# Shaping a Nanobody Against an HxlR Family Transcriptional Regulator

The surface covered by this nanobody spanned helices, strands and loops of its target, a bacterial HxlR family transcriptional regulator. It mixed positively charged arginines with aromatic, amide and small nonpolar side chains.

Target sequence: MIPGHIRVTTDCRTVTEILSRIGDKWSVQTVVQLGSGPKRFNELRRQIDGISQRMLTLTLRGLERDGLVNRTVFPTVPPRVEYRLTDLGCSLLKTVRGLAEWAIENRPEIVAARQRFDGTASNGHTGDERRSASL

Starting nanobody: QVQLQESGGGLVQAGGSLRLSCAASGTIFSDYNFGWYRQAPGKERELVAGIYSPGQIYYADSVKSRFTISRDNAKNTVYLQMNSLKPEDTAVYYCAAFGDYEEGGLYWGQGTQVTVSS

Backbone model:
Amino acid sequence: MIPGHIRVTTDCRTVTEILSRIGDKWSVQTVVQLGSGPKRFNELRRQIDGISQRMLTLTLRGLERDGLVNRTVFPTVPPRVEYRLTDLGCSLLKTVRGLAEWAIENRPEIVAARQRFDGTASNGHTGDERRSASL
Amino acid sequence: QVQLQESGGGLVQAGGSLRLSCAASGTIFSDYNFGWYRQAPGKERELVAGIYSPGQIYYADSVKSRFTISRDNAKNTVYLQMNSLKPEDTAVYYCAAFGDYEEGGLYWGQGTQVTVSS
Repeated sequence: MIPGHIRVTTDCRTVTEILSRIGDKWSVQTVVQLGSGPKRFNELRRQIDGISQRMLTLTLRGLERDGLVNRTVFPTVPPRVEYRLTDLGCSLLKTVRGLAEWAIENRPEIVAARQRFDGTASNGHTGDERRSASL
Repeated sequence: QVQLQESGGGLVQAGGSLRLSCAASGTIFSDYNFGWYRQAPGKERELVAGIYSPGQIYYADSVKSRFTISRDNAKNTVYLQMNSLKPEDTAVYYCAAFGDYEEGGLYWGQGTQVTVSS
């Protein structure tokens, strides 16, 4: 590896645009759901909690534009629309799964850190005892 | 709700050409899939051509290489260019639209008559 050979201007902007796709929770959840095979629009909407029809439409269009998802309309009677990951989409899914594994492994430490942080923010402890912020 | 209005039909001699237009309103045009269907007397409607995304186009075998479907998102219009017309192409031509989440349902235009004489 050659650490000193880093192009910062154009490569950073292009990479940032691609990484924005990964940071978009709807895109990530859509890619994850398509990991089990092709799905129809309403199937995806039911599997992605809280996504609106408009947001799923925009998400799928962006994934298709980036070459991560393929959309096929079958000329059956009635017509059927399916979405599936491309080979590139499958490679992104592998990266997403690696991030999920990291989060699972480190969740206890992260939760503990949050509890310590939230504990210093909730100082209304009766009897001068300190307590975590209550829910 | 999608509203569709066809135009461009008429009488043409065999070997001639016509261009059908389908103006769409009442929805986000770019979110919809479009198809041209035809119905000859005594027959069921059949799909002739479909345009489902910028890169996905379908043609029935009977019209391949003779018909071209296209769309203009700025004008909210779908076109069917029909070349080398045959008497067998005589039918009422219908524009149809559906959204991805409206599986099974089609919005229909009123139809335009195409008559191809020998």

All structures and outcomes here were computed rather than measured, with each effect inferred by comparing predicted interfaces. Numbering is sequential along each chain and follows no antibody scheme. Each step mutated the current lead, the best binder up to that point.

## The target's strands and adjoining loop

The first step modeled N33V with Q56D, and the pair appeared to impair binding. In the starting binder, N33 in CDR1 hydrogen-bonded to target R71, while Q56 in CDR2 lay against target V73 and bonded to its backbone. Valine has no polar side-chain group, and aspartate is shorter than glutamine, so either bond may have suffered. The variant could not be placed reliably, however, and both mutations were dropped.

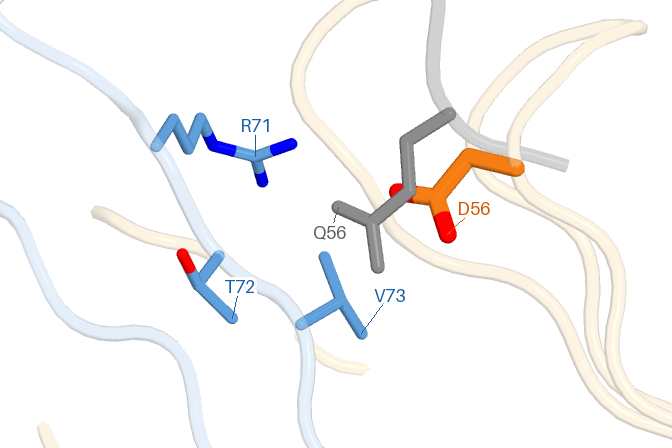
Q56D is shown near target R71, T72 and V73, with the old side chain gray, the new one orange and the target's residues blue. In every panel, a dashed line is a polar contact in that particular model; the text follows the consensus of the predictions, so the two can differ.

The next step, Y52E with L106M, was flagged for a possible loss of affinity. Binder Y52 in CDR2 had rested on target V73, and binder L106 in CDR3 on target P79. A charged glutamate is a poor partner for valine, but without a trustworthy model of the complex, neither mutation could be singled out. The starting design remained the current lead.

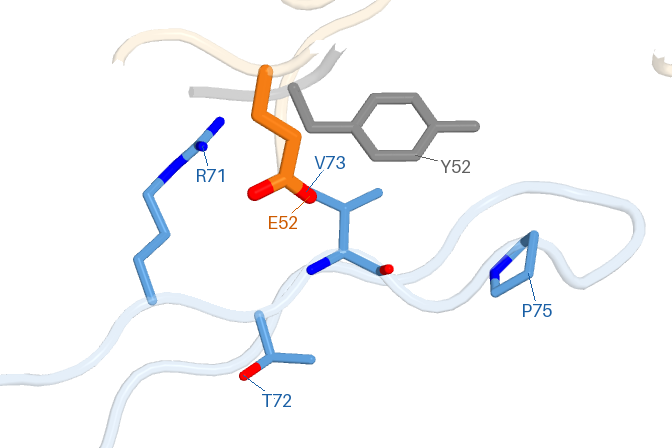
Y52E is overlaid on the earlier pose beside target R71, T72, V73 and P75.

## CDR3 and its neighboring loops

The Y101W and L106V variant was predicted to bind better, and it became the current lead. Like the tyrosine before it, binder W101 in CDR3 lay against target helix residues F41 and Q53 and bonded through its backbone to target N42, although the hydrogen bond to Q53 disappeared. Binder V106 still met target P79.

Elsewhere, binder Y37 reached target V77, binder E103 gained a hydrogen bond to target N42, and binder Q56 let go of target V73. The broader tryptophan ring may have covered the helical surface better, but this step did not separate the two mutations.

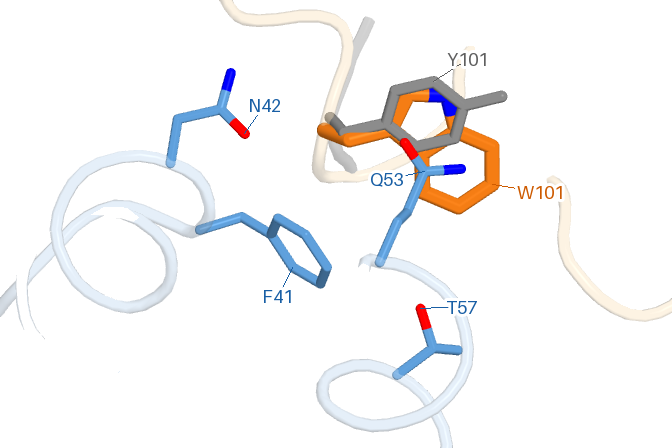
Y101W is shown with target F41, N42, Q53 and T57.

The Y52L and F98S variant lost a great deal of predicted affinity and was discarded. Binder Y52 had covered target V73, while binder F98 in CDR3 had touched target V73, P79 and V81. No dependable arrangement emerged for the variant. Removing both aromatic rings plausibly left this nonpolar patch poorly covered.

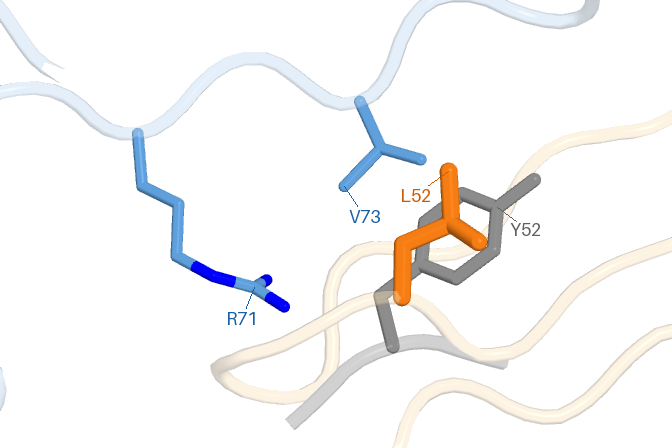
Y52L is overlaid on the earlier pose near target R71 and V73.

Introducing S30R and F98L sharply decreased the computed affinity, so the current lead stood. The backbone of binder S30 in CDR1 had hydrogen-bonded to target R61, and an arginine there may have brought like charges together. Leucine, though nonpolar, lacks the flat ring that binder F98 had offered target V73, P79 and V81. Both explanations were tentative because the variant's position on the target was uncertain.

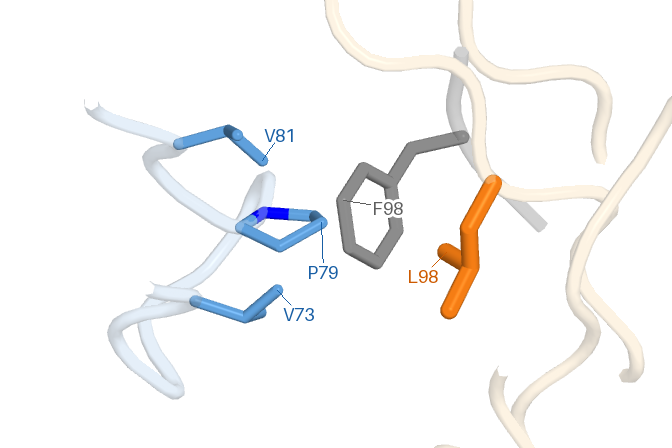
F98L is shown with target V73, P79 and V81.

With S53G and G105R, the modeled association seemed to improve, and both were carried forward. Binder S53 in CDR2 had hydrogen-bonded to target R61 and, through its backbone, to target R71, whereas glycine made no persistent contact. Binder position 105 in CDR3 had no stable partner before or after, and binder D100 stopped packing against target Y83. The contacts did not explain the gain.

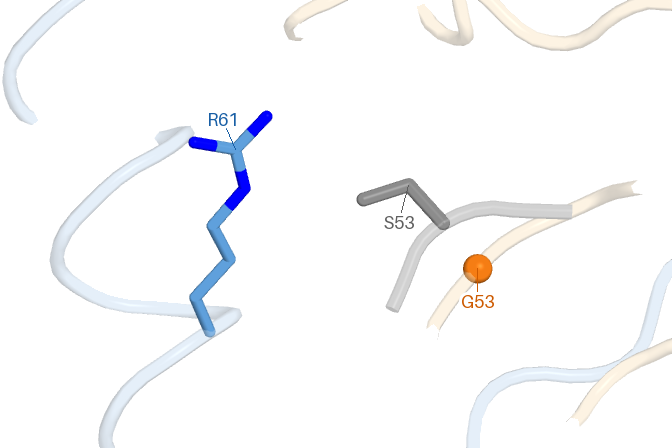
S53G is shown beside target R61.

## Around the target's proline-rich loop

Modeled on its own, V106L appeared to enhance binding, and the restored leucine joined the current lead. Valine had by now only grazed target P78 and P79, while the longer leucine settled against P79, suggesting that reach mattered here. Binder Q56 also exchanged a hydrogen bond with target E64 for one with the backbone of target R71. This reversal hinted that Y101W had driven the earlier paired gain, although the background had since changed.

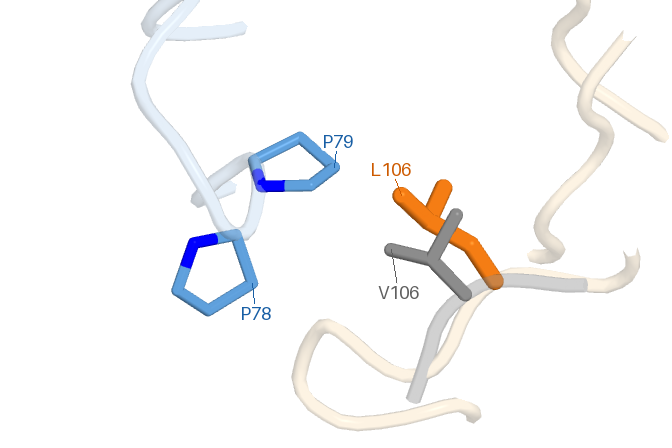
V106L is shown with target P78 and P79.

The single mutation F98Y registered as a possible affinity loss and was set aside. Both rings lay against target P79, so the contacts offered no clear cause. Tyrosine adds only a hydroxyl, which may have been awkward to accommodate in nonpolar surroundings.

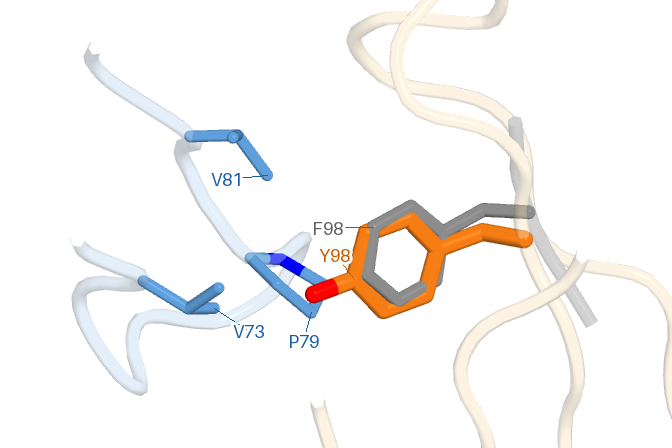
F98Y is shown with target V73, P79 and V81.

## The helical face and the arginines

In predicted binding, the Q56T and W101I variant was severely impaired, and it was not kept. Binder Q56 had hydrogen-bonded to the backbone of target R71 and V73, but the shorter threonine made no lasting contact. Binder I101 retained tryptophan's partners, target F41, N42 and Q53. The missing bonds were the visible change, though the smaller surface of isoleucine may also have contributed.

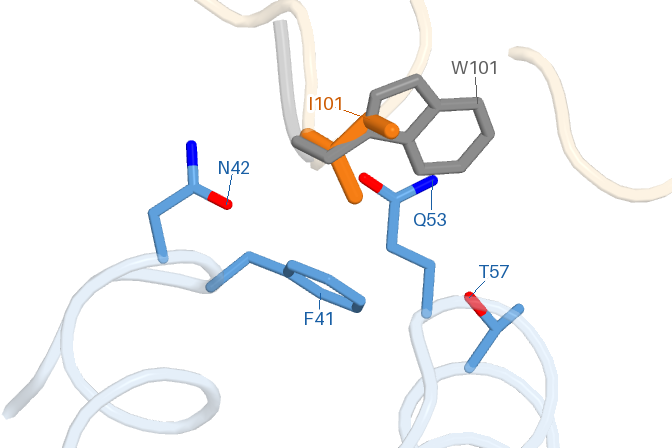
W101I is shown with target F41, N42, Q53 and T57.

The D31S and Y58Q variant lost affinity in the model and was rejected. Binder D31 in CDR1 had formed salt bridges with target R54 and R61, whereas neutral serine merely brushed R61. Glutamine at binder position 58 in CDR2 kept tyrosine's contact with target P75, but binder framework residue L47 lost its own.

New contacts, from binder Y37 to target V77 and from binder Q56 to target E64 and R71, evidently did not compensate. Lost charge pairing was a likely contributor, though it was not isolated.

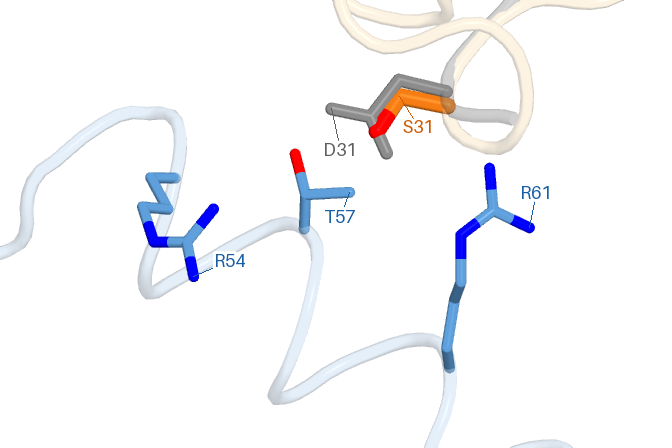
D31S is shown with target R54, T57 and R61.

## The strands beneath CDR2 and CDR3

Introducing G53N and F98P greatly decreased the expected affinity, and neither was retained. Binder G53 had only skimmed target R71, and binder F98 had rested on target P79. The variant had no reliable placement. Proline removes the aromatic ring and restricts the backbone, while replacing glycine also reduces flexibility, so either loop may have been distorted.

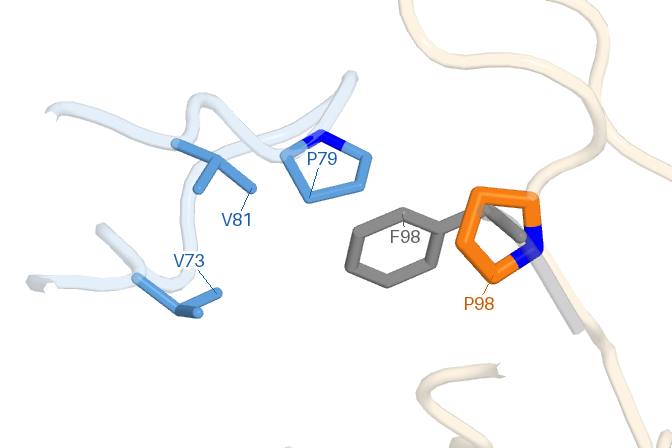
F98P is overlaid on the earlier pose near target V73, P79 and V81.

With D31S and D100N, the predicted association seemed to deteriorate, leaving the current lead in place. Serine again gave up the salt bridges to target R54 and R61. Binder D100 in CDR3 had paired its charge with target R71, hydrogen-bonded to target Y83 and touched target F41 and V81.

Asparagine kept the Y83 and V81 contacts, lost F41 and held R71 by a hydrogen bond alone, while binder F98 gained contact with target V73. The result suggested that neutral polar groups could not fully replace these acids opposite the arginines.

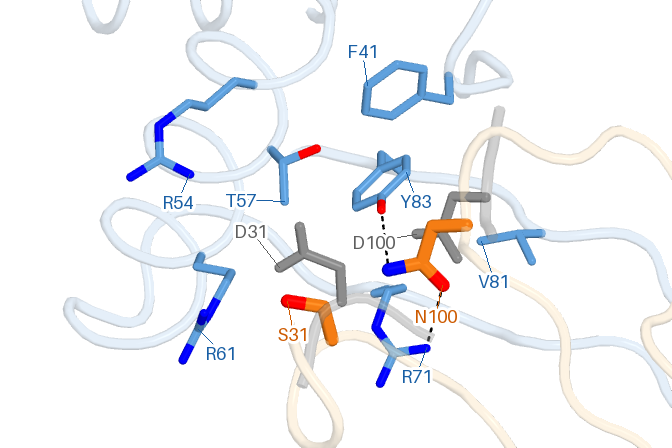
D100N and D31S are shown with target F41, R54, T57, R61, R71, V81 and Y83.

The next step modeled D100R with E103S, which appeared to impair binding severely and was abandoned. Binder R100 found a salt bridge with target E64, but it also lay against the like-charged target R71, bonding to it through the backbone. Binder E103 had touched and hydrogen-bonded to target N42, whereas serine bonded to the backbone of target V81.

The whole binder shifted. Its W101 left target N42 and Q53 for T57 and R61, its D31 lost target R54, and its F98 gained target V73. Charge repulsion may have encouraged this rearrangement.

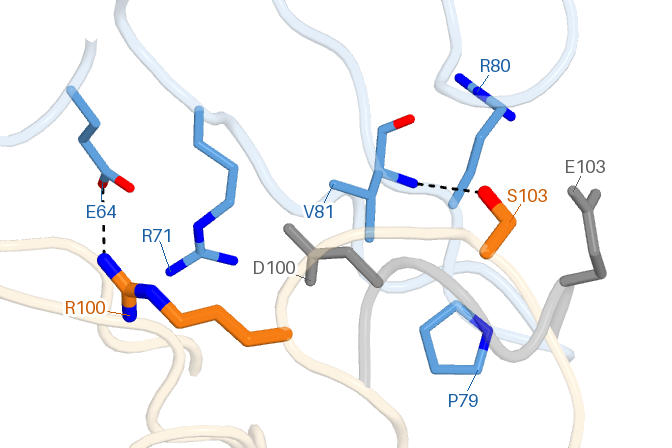
D100R and E103S are shown near target E64, R71, P79, R80 and V81, with the old binder overlaid on the new pose.

## The nonpolar side chains of CDR3

L106F was flagged for a possible drop in affinity and was not adopted. Leucine had contacted target P79, while phenylalanine reached target P78 as well. The wider contact did not explain the decline, although a rigid ring may have fitted this loop less comfortably.

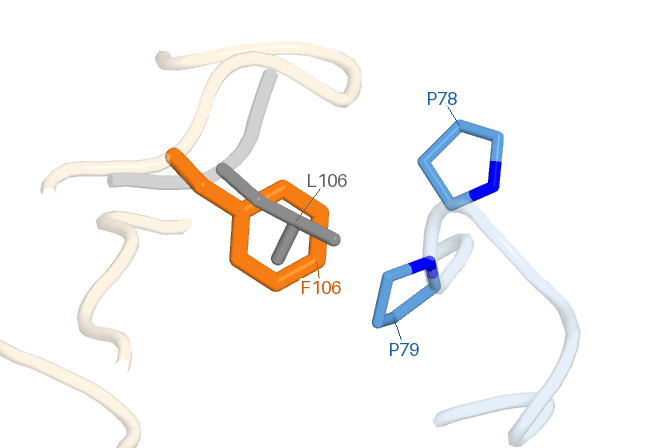
L106F is shown with target P78 and P79.

The S30W and W101S variant was predicted to bind less well, so the current lead was kept. Binder W30 lost serine's backbone hydrogen bond to target R61 and scarcely met that residue. Binder S101 preserved the contacts with target F41, N42 and Q53 and added a hydrogen bond to Q53. The cost could have come from the lost CDR1 bond, the much smaller CDR3 side chain, or both.

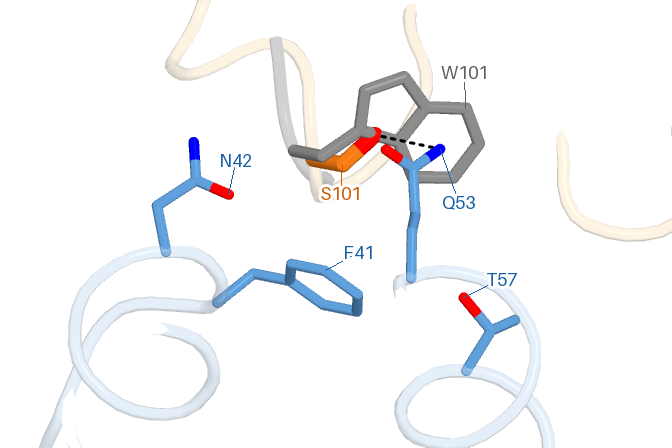
W101S is shown with target F41, N42, Q53 and T57.

The F98W variant lost predicted affinity by a wide margin and was discarded. Tryptophan still lay against target P79, so no missing contact accounted for the loss. Together with F98Y, this suggested that binder position 98 poorly tolerated rings larger or more polar than phenylalanine's.

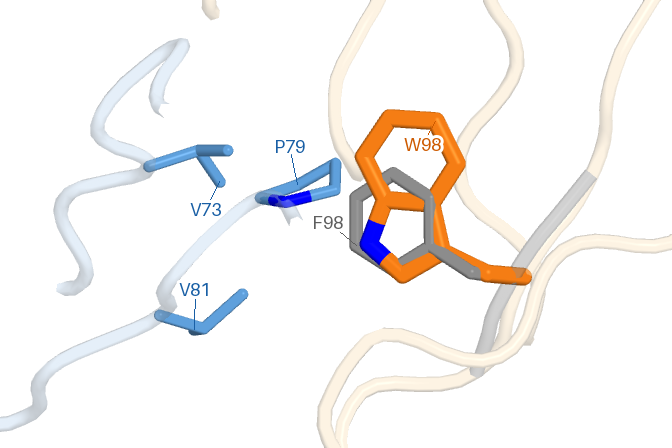
F98W is shown with target V73, P79 and V81.

## The interface as a whole

The best design carried S53G, Y101W and G105R, with L106 restored. Its predicted binding was far better than that of the starting nanobody, although confidence in the modeled interface was only moderate.

Final nanobody: QVQLQESGGGLVQAGGSLRLSCAASGTIFSDYNFGWYRQAPGKERELVAGIYGPGQIYYADSVKSRFTISRDNAKNTVYLQMNSLKPEDTAVYYCAAFGDWEEGRLYWGQGTQVTVSS

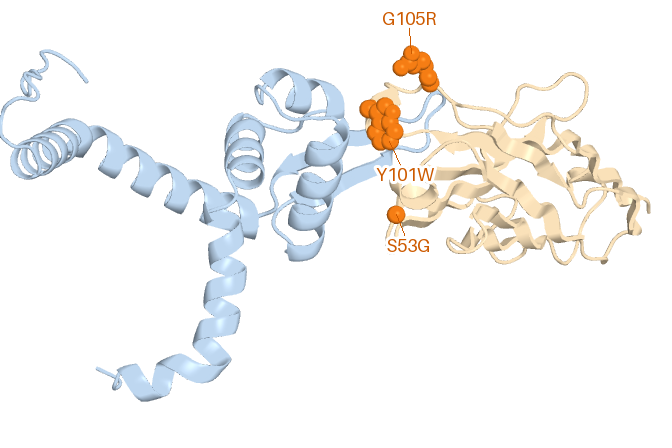
The final complex is shown with the target pale blue, the binder pale orange and the side chains that differ from the start as orange spheres.

The predictions favored a binder that met the target's arginines with acids: D31 opposite target R54 and R61, and D100 opposite target R71. They also favored a broad aromatic W101 against target F41 and Q53. In support, binder N33, Q56 and E103 supplied hydrogen bonds, and binder Y52 and Y58 covered target V73 and P75. These preferences, like the unexplained benefit of binder G53 with R105, came from paired mutations and remained tentative.

The clearest evidence lay beside target P79, where single mutations favored phenylalanine over tyrosine or tryptophan at binder position 98, and leucine over valine or phenylalanine at 106. The predictions argued against replacing binder F98, neutralizing or reversing the binder's interface acids, shortening its Q56, or adding bulk against the target's proline-rich loop.